# Reading a minibinder interface on a PRD domain protein

The surface covered by the binder was built from several helices and a long loop, with methionines, histidines and a leucine near its middle and acidic side chains around its rim. It belonged to a PRD domain protein (TIGR03582 family) from Eubacteriales, and the sequence used may be a single domain of that protein.

Target sequence: MKFLNTLLKNSELDPQIRDEIIQSYQEVKEKLKVSEISMDEDGEFMFSNHILALIKRVKTHSFVEDMEEEDFEQVSKEAFDTAESLVKDLFEKEHIPINKTEVFLVATHIEMAIQKQKEVKDYE

Starting minibinder, 87 residues: MTVKEFFDEIFDEIEPKLSTRMAKKIFKLLLNSLFRFFDKFVIKNYGEEVSEEKLEELLEEFIKNNKVASILASDLSVPISRLLKPN

Folding the sequences together gives this model.
Amino acid sequence: MKFLNTLLKNSELDPQIRDEIIQSYQEVKEKLKVSEISMDEDGEFMFSNHILALIKRVKTHSFVEDMEEEDFEQVSKEAFDTAESLVKDLFEKEHIPINKTEVFLVATHIEMAIQKQKEVKDYE
Amino acid sequence: MTVKEFFDEIFDEIEPKLSTRMAKKIFKLLLNSLFRFFDKFVIKNYGEEVSEEKLEELLEEFIKNNKVASILASDLSVPISRLLKPN
């Protein structure tokens, strides 16, 4: 909750949707834990900041530009699929189709967490 | 100068200031994503070589007017603001 309170203080959140945003954020964090993807403190802070902004975009139906499929190849299929599973319910709750560009943006954080886990193993 | 050269200079300036290896890798991935998006825009509208002063102007306007670029820039600013080495 300390990170969440800090991030919410630094954003202009509508108080009426604040509790829903907190609940949605906690649901994403639980799914991340189930996925067994670990992040250090800095990675978790960056991921949390991104997810809060994503939840605000989804709840306000603020959609992003399309990226080309070629750009999604910057992350592994594992990272892309994991990211989709983490955020799928956010879009479904709002009755809008899942946005692949938003999935890719989350996947950049998941990819780096996966790569770090592999590097730590190799050095030990 | 090319967009690639412009972005390589940004990376070289910021990367040593980041406190962890993970922050550096996330910064590089996000910066490369922004680079690919901006490069396509610049090549299409201005060509492969553009003055550094013009590229600075164009990037500022691109981030303001493109939501994906704005999101990438926001993600990039978190490593800079949170993860810089303390005094």

The binder met this surface mainly through helices 2 and 4. All structures and outcomes came from a predictive model, and nothing was measured in a laboratory. Each mutant was made from, and compared with, the baseline, meaning the best design up to that point.

## Along binder helix 4

The first mutant was P79L+L83N, in helix 4. Binder Pro79 had rested on target Met46, while Leu83 had no lasting contact. The modelled interface improved greatly, and the pair entered the baseline. Leu79 only grazed target Met112, Asn83 found no steady partner, and binder Arg36 gained a salt bridge to target Glu70. Removing a proline may have steadied the helix, although this mutant could not separate the two replacements.

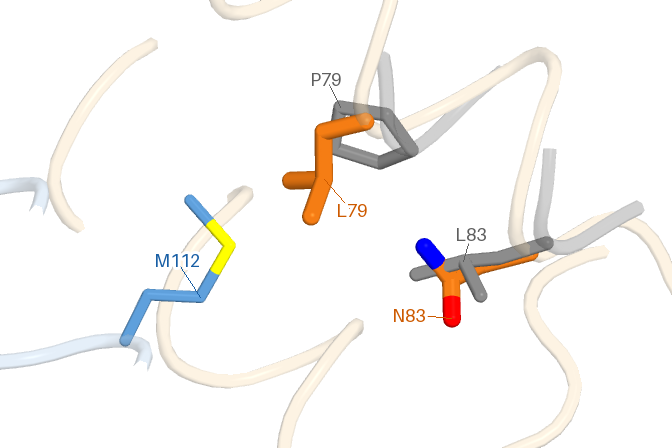
P79L+L83N near target Met112, with the old binder laid onto the new pose, old side chains in gray, new ones in orange and the target in blue. Throughout, dashed lines are the polar contacts of just the one model drawn; a bond that most other predictions lack is treated as absent in the text.

L79N replaced the leucine that brushed target Met112. By the model, this mutant was less likely to bind, so Leu79 stayed. Asn79 lay against target Met46, while helix 2 gained salt bridges to target Glu119 and lost packing on Glu111 and Gln115. A polar amide probably suited these methionines less well, and asparagine also favors helices less than leucine does.

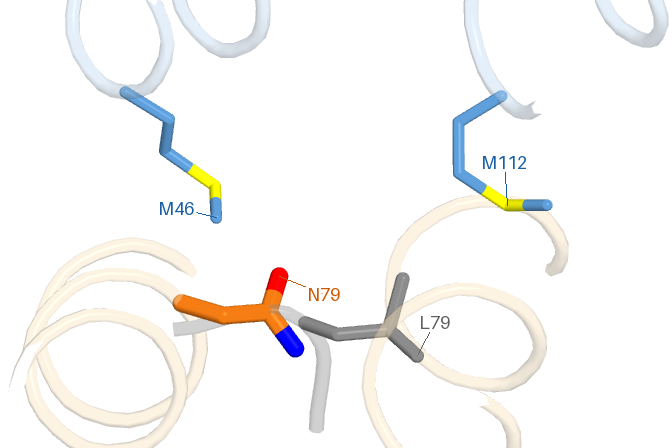
L79N beside target Met46 and Met112.

At the other end of helix 4, K67F replaced a lysine that lay on target Val64 and hydrogen-bonded to Ser62, to the backbone of Phe63 and, through its own backbone, to Glu65. The modelled interface deteriorated sharply, and Lys67 was kept. The binder could no longer be placed reliably. A likely cause was that a phenyl ring cannot donate the hydrogen bonds that lysine offered this loop.

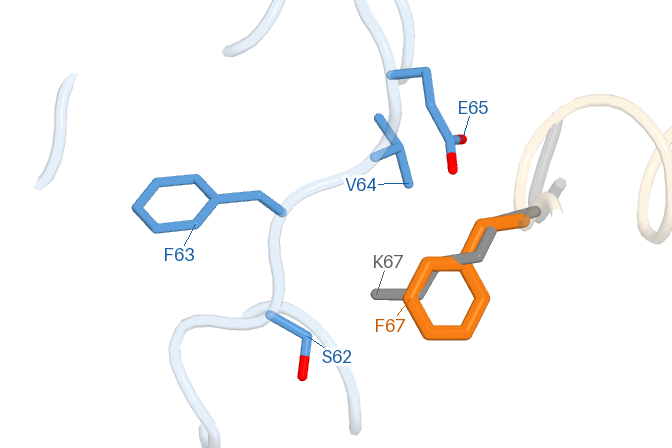
K67F with target Ser62, Phe63, Val64 and Glu65.

## Binder helix 2 and the rim

I26M changed a helix 2 residue that touched target Glu111 and Met112. The model rated this mutant far more likely to bind, and it became the baseline. Met26 settled among target Met46, Thr108, His109 and Met112, suggesting that a long, unbranched chain reached space that isoleucine could not. In helix 4, Leu79 now met target Met46, and Asp75 and Asn83 gained hydrogen bonds to target His50 and Asp42, respectively.

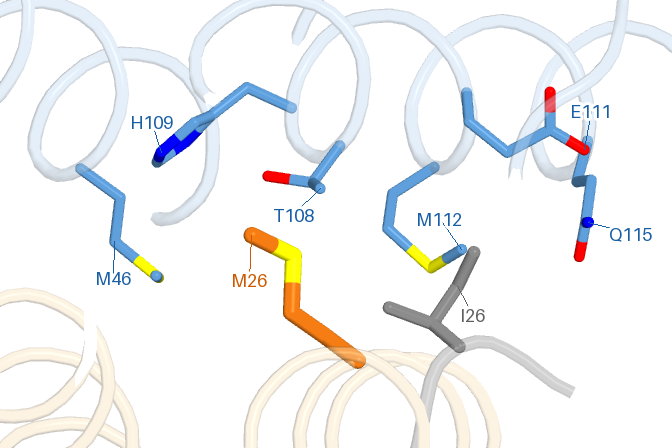
I26M among target Met46, Thr108, His109, Glu111, Met112 and Gln115.

R21Y replaced a helix 2 arginine that formed a salt bridge with target Glu119. The modelled interface was essentially unchanged, and the baseline retained Arg21. Tyr21 leaned on the same glutamate, while binder Asn83 lost its bond to target Asp42. This charge pair appeared dispensable, perhaps because binder Lys25 also lay near Glu119.

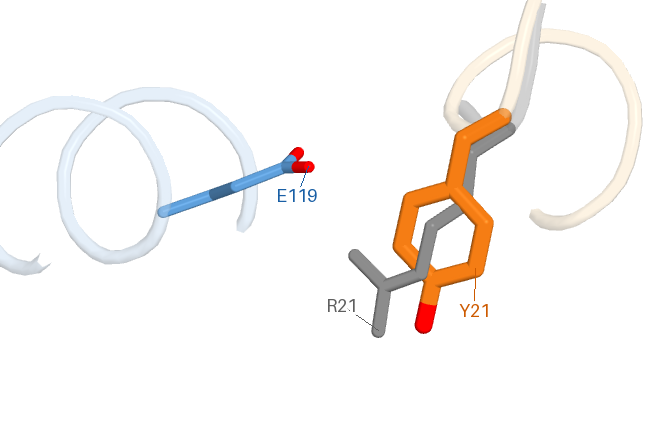
R21Y next to target Glu119.

In helix 3, N65H altered a residue that only skimmed target Glu65. Predicted binding stayed about level, and the replacement was not adopted. His65 made the same glancing contact, so the position probably lay too far out to matter much.

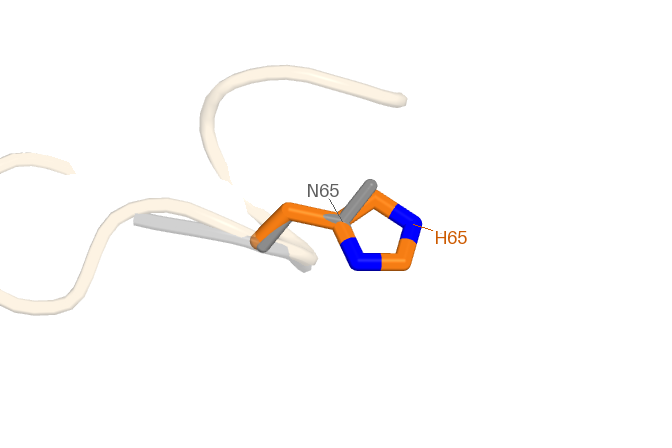
N65H, with no target residue near enough to be drawn.

L30V shortened a helix 2 side chain that sat against target Thr108. The model found this mutant about as likely to bind as the baseline, which kept Leu30. Valine scarcely reached Thr108, and binder Met26 lost touch with target Met46. Leucine's full length was apparently not essential.

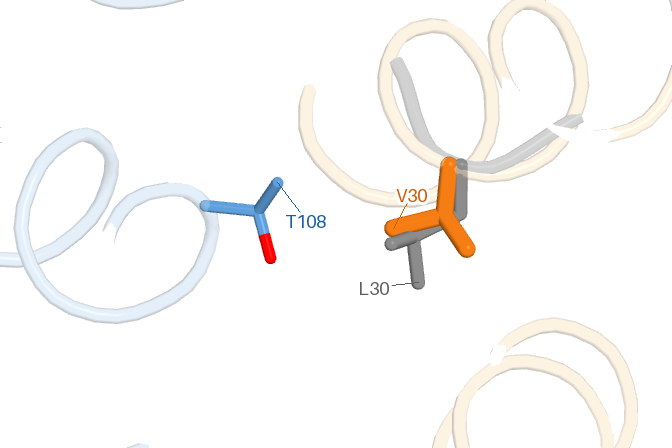
L30V beside target Thr108.

Farther along helix 2, K40R exchanged a lysine that formed salt bridges with target Glu68 and Asp71. The modelled interface improved, and Arg40 joined the baseline. It lay along target Glu68 and paired with Glu70 and Asp71. The charge was the same, so the gain plausibly came from arginine's longer reach and broad guanidinium group, which can span neighboring carboxylates.

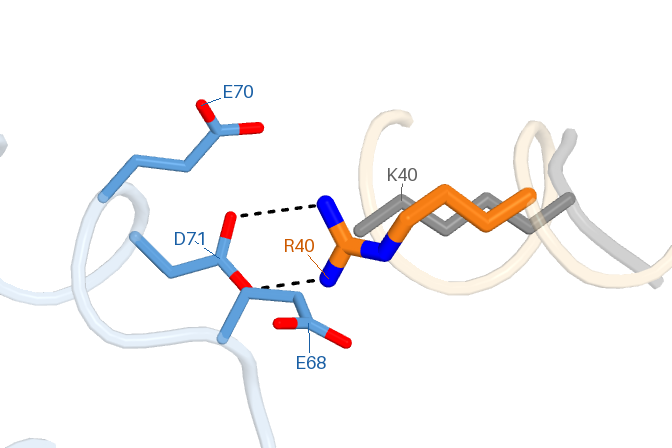
K40R with target Glu68, Glu70 and Asp71.

## Around target Thr108 and Leu105

L30Y put an aromatic ring in place of the leucine resting on target Thr108. A large deterioration of the modelled interface followed, and the baseline stood. Tyr30 still touched Thr108, but binder Met26 lost its packing on target Thr108 and His109. The ring seemed to crowd its neighbor one helical turn away.

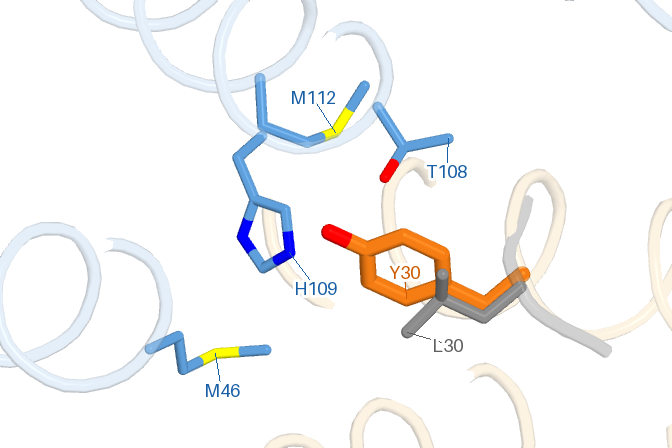
L30Y among target Met46, Thr108, His109 and Met112.

L30F gave the same leucine's place against target Thr108 to a ring without the hydroxyl. This mutant was also far less likely to bind, by the model, and was dropped. Phe30 reached target Thr108 and His109, yet binder Met26 parted from Thr108, and binder Met22 from target Met112. Since valine had been tolerated, bulk was the likeliest trouble with both rings.

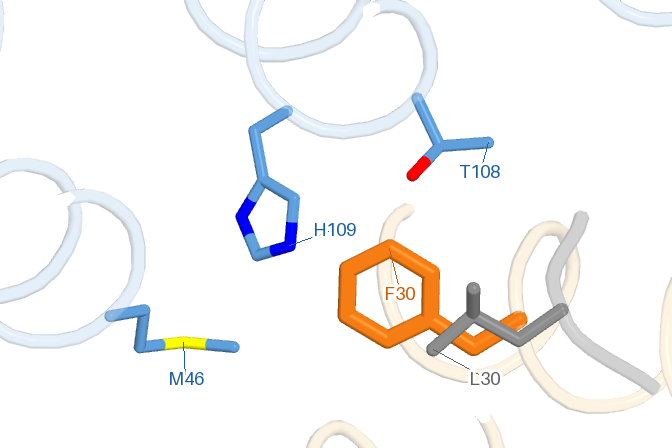
L30F with target Met46, Thr108 and His109.

In helix 4, I71Y replaced an isoleucine nestled against target Arg57 and Leu105. The modelled interface deteriorated markedly, so Ile71 remained. Tyrosine kept those partners and added target Val64, but binder Lys67 lost its hydrogen bond to target Ser62. The larger side chain may have disturbed the adjacent hold on the loop.

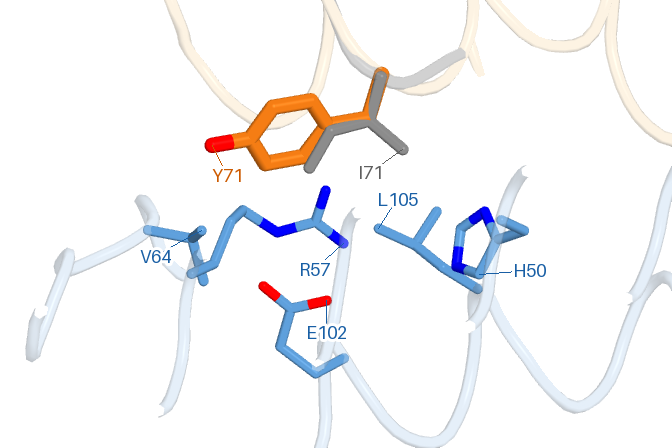
I71Y among target His50, Arg57, Val64, Glu102 and Leu105.

L29M+I71V changed both contact helices: Leu29 had touched target Gln74 and Thr108, and Ile71 target Arg57 and Leu105. The model judged binding much less likely, and neither replacement was kept. Met29 added target Met112, Val71 no longer reached Arg57, and binder Ser33 came away from target Phe104. Valine may have left a gap, but either replacement could have been responsible.

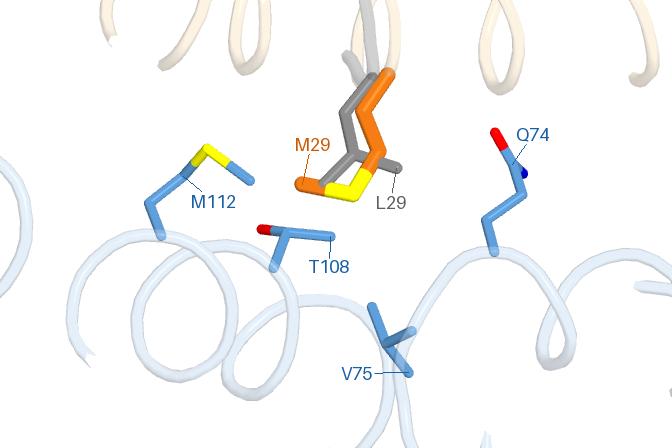
L29M with target Gln74, Val75, Thr108 and Met112.

I71K put a charge where isoleucine met target Arg57 and Leu105. The modelled interface deteriorated severely, leaving the baseline as it was. Lys71 gave up both partners for target His50, and binder Met26 lost target Thr108. Repulsion from Arg57 may have contributed; together, the mutants at position 71 suggested a site fitted to a medium-sized nonpolar side chain.

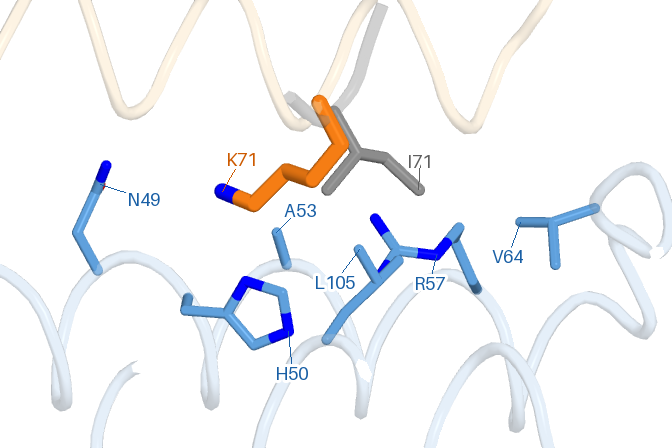
I71K surrounded by target residues including His50, Arg57, Val64 and Leu105.

## The target loop and the helix bearing Met46

V68I+D75I altered two helix 4 residues. Val68 had fitted against target Val64, Glu65, Met67 and Thr101, with a backbone hydrogen bond to Glu65, while Asp75 had hydrogen-bonded to target His50 and His109. Binding became far less likely, by the model, and the pair was discarded. No trustworthy pose emerged from which to read new contacts. Crowding at the loop and loss of the histidine bonds were both plausible causes, and could not be told apart.

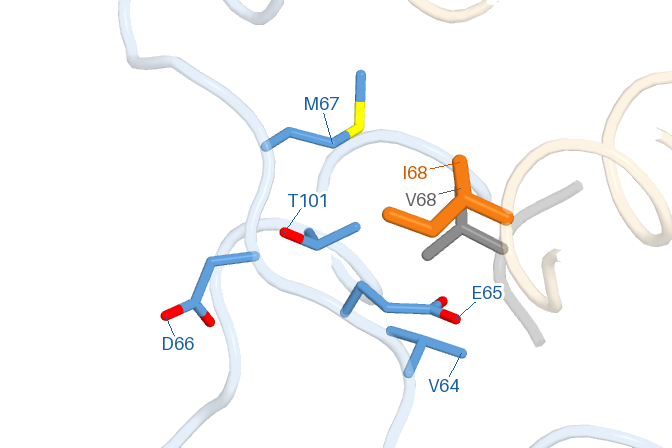
V68I with target Val64, Glu65, Asp66, Met67 and Thr101.

F37H+R82L replaced a helix 2 phenylalanine that lightly brushed target Glu65, Asp66 and Met67, and a helix 4 arginine that paired with target Asp42 and lay on Phe45. The modelled interface held steady, and the baseline was retained. His37 grazed target Asp66 and Met67, while Leu82 rested on target Asp42 and Met46. New packing may have made up for the lost salt bridge, or the two replacements may have offset each other.

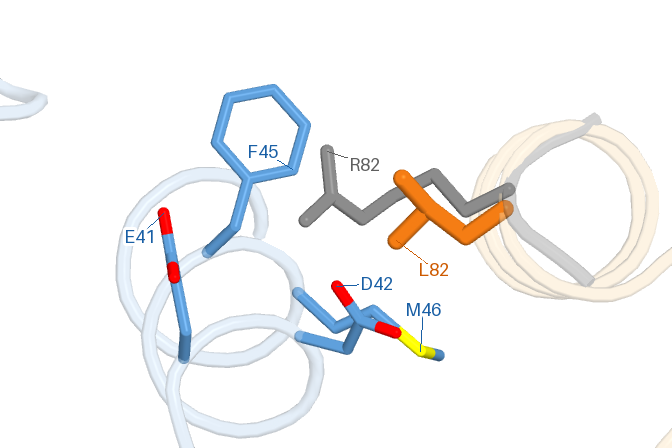
R82L near target Glu41, Asp42, Phe45 and Met46.

L79F enlarged the helix 4 leucine that lay on target Met46. By the model, the mutant was much less likely to bind, and leucine stayed. Phe79 touched target Met46 and Met112, but binder Met26 lost target Thr108 and His109, and binder Lys25 lost its salt bridge to target Glu119. As at position 30, a ring seemed to take up room at the expense of Met26.

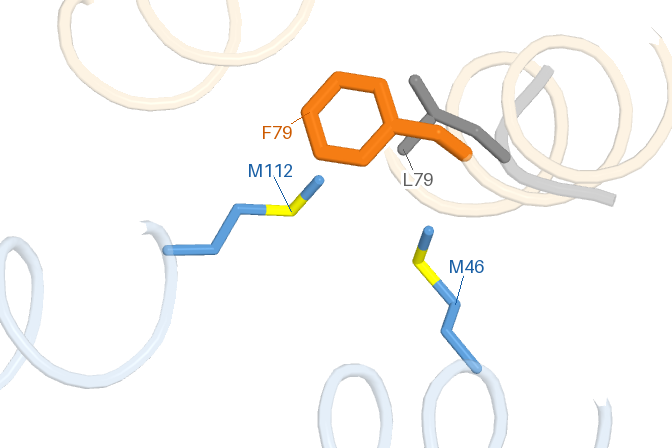
L79F beside target Met46 and Met112.

F37N placed a small amide where phenylalanine skimmed target Glu65, Asp66 and Met67. There was no appreciable change in the modelled interface, and Phe37 was kept. Asn37 hydrogen-bonded to target Asp71, while binder Ser33 lost its bond to target Gln74, possibly an even trade.

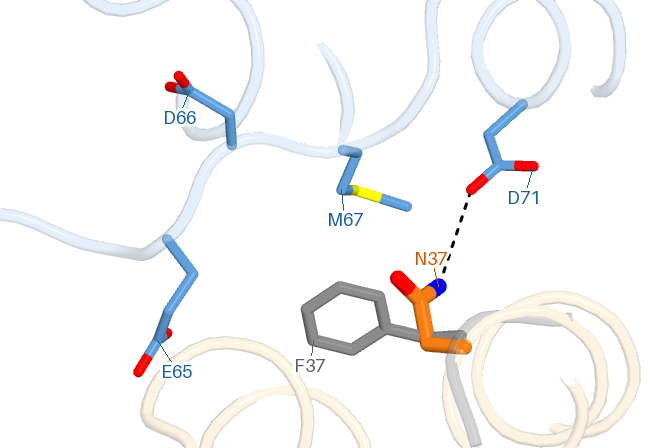
F37N with target Glu65, Asp66, Met67 and Asp71.

## The whole interface

The best design carried I26M+K40R+P79L+L83N and was, by the model, far more likely to bind than the start, with a confidently predicted interface.

Final sequence: MTVKEFFDEIFDEIEPKLSTRMAKKMFKLLLNSLFRFFDRFVIKNYGEEVSEEKLEELLEEFIKNNKVASILASDLSVLISRNLKPN

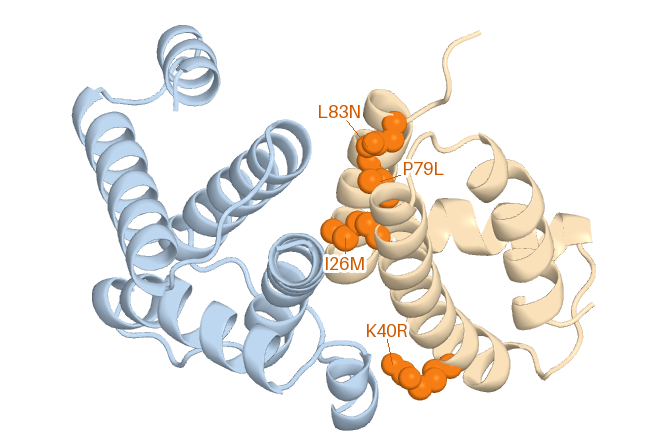
The final complex, with the target in pale blue, the binder in pale orange and the side chains that differ from the start as orange spheres.

In the center, the predictions favored nonpolar binder side chains of fitting size: flexible methionine at 26 among target Met46, Thr108, His109 and Met112, isoleucine at 71 against target Arg57 and Leu105, leucine at 79, and leucine or valine at 30. They also favored keeping Lys67 bonded to the target loop, along with Val68 on that loop and Asp75 at the target histidines, although those two were only replaced together.

At the acidic rim, arginine was preferred to lysine at binder position 40, while positions 21, 37, 65 and 82 tolerated the replacements tried. The choices to avoid, by the model, were aromatic rings at 30, 67, 71 and 79, lysine at 71 and asparagine at 79. Bulkier side chains in the center often gained a contact of their own while costing a neighbor its place, and the predictions favored leaving Met26 and Lys67 undisturbed.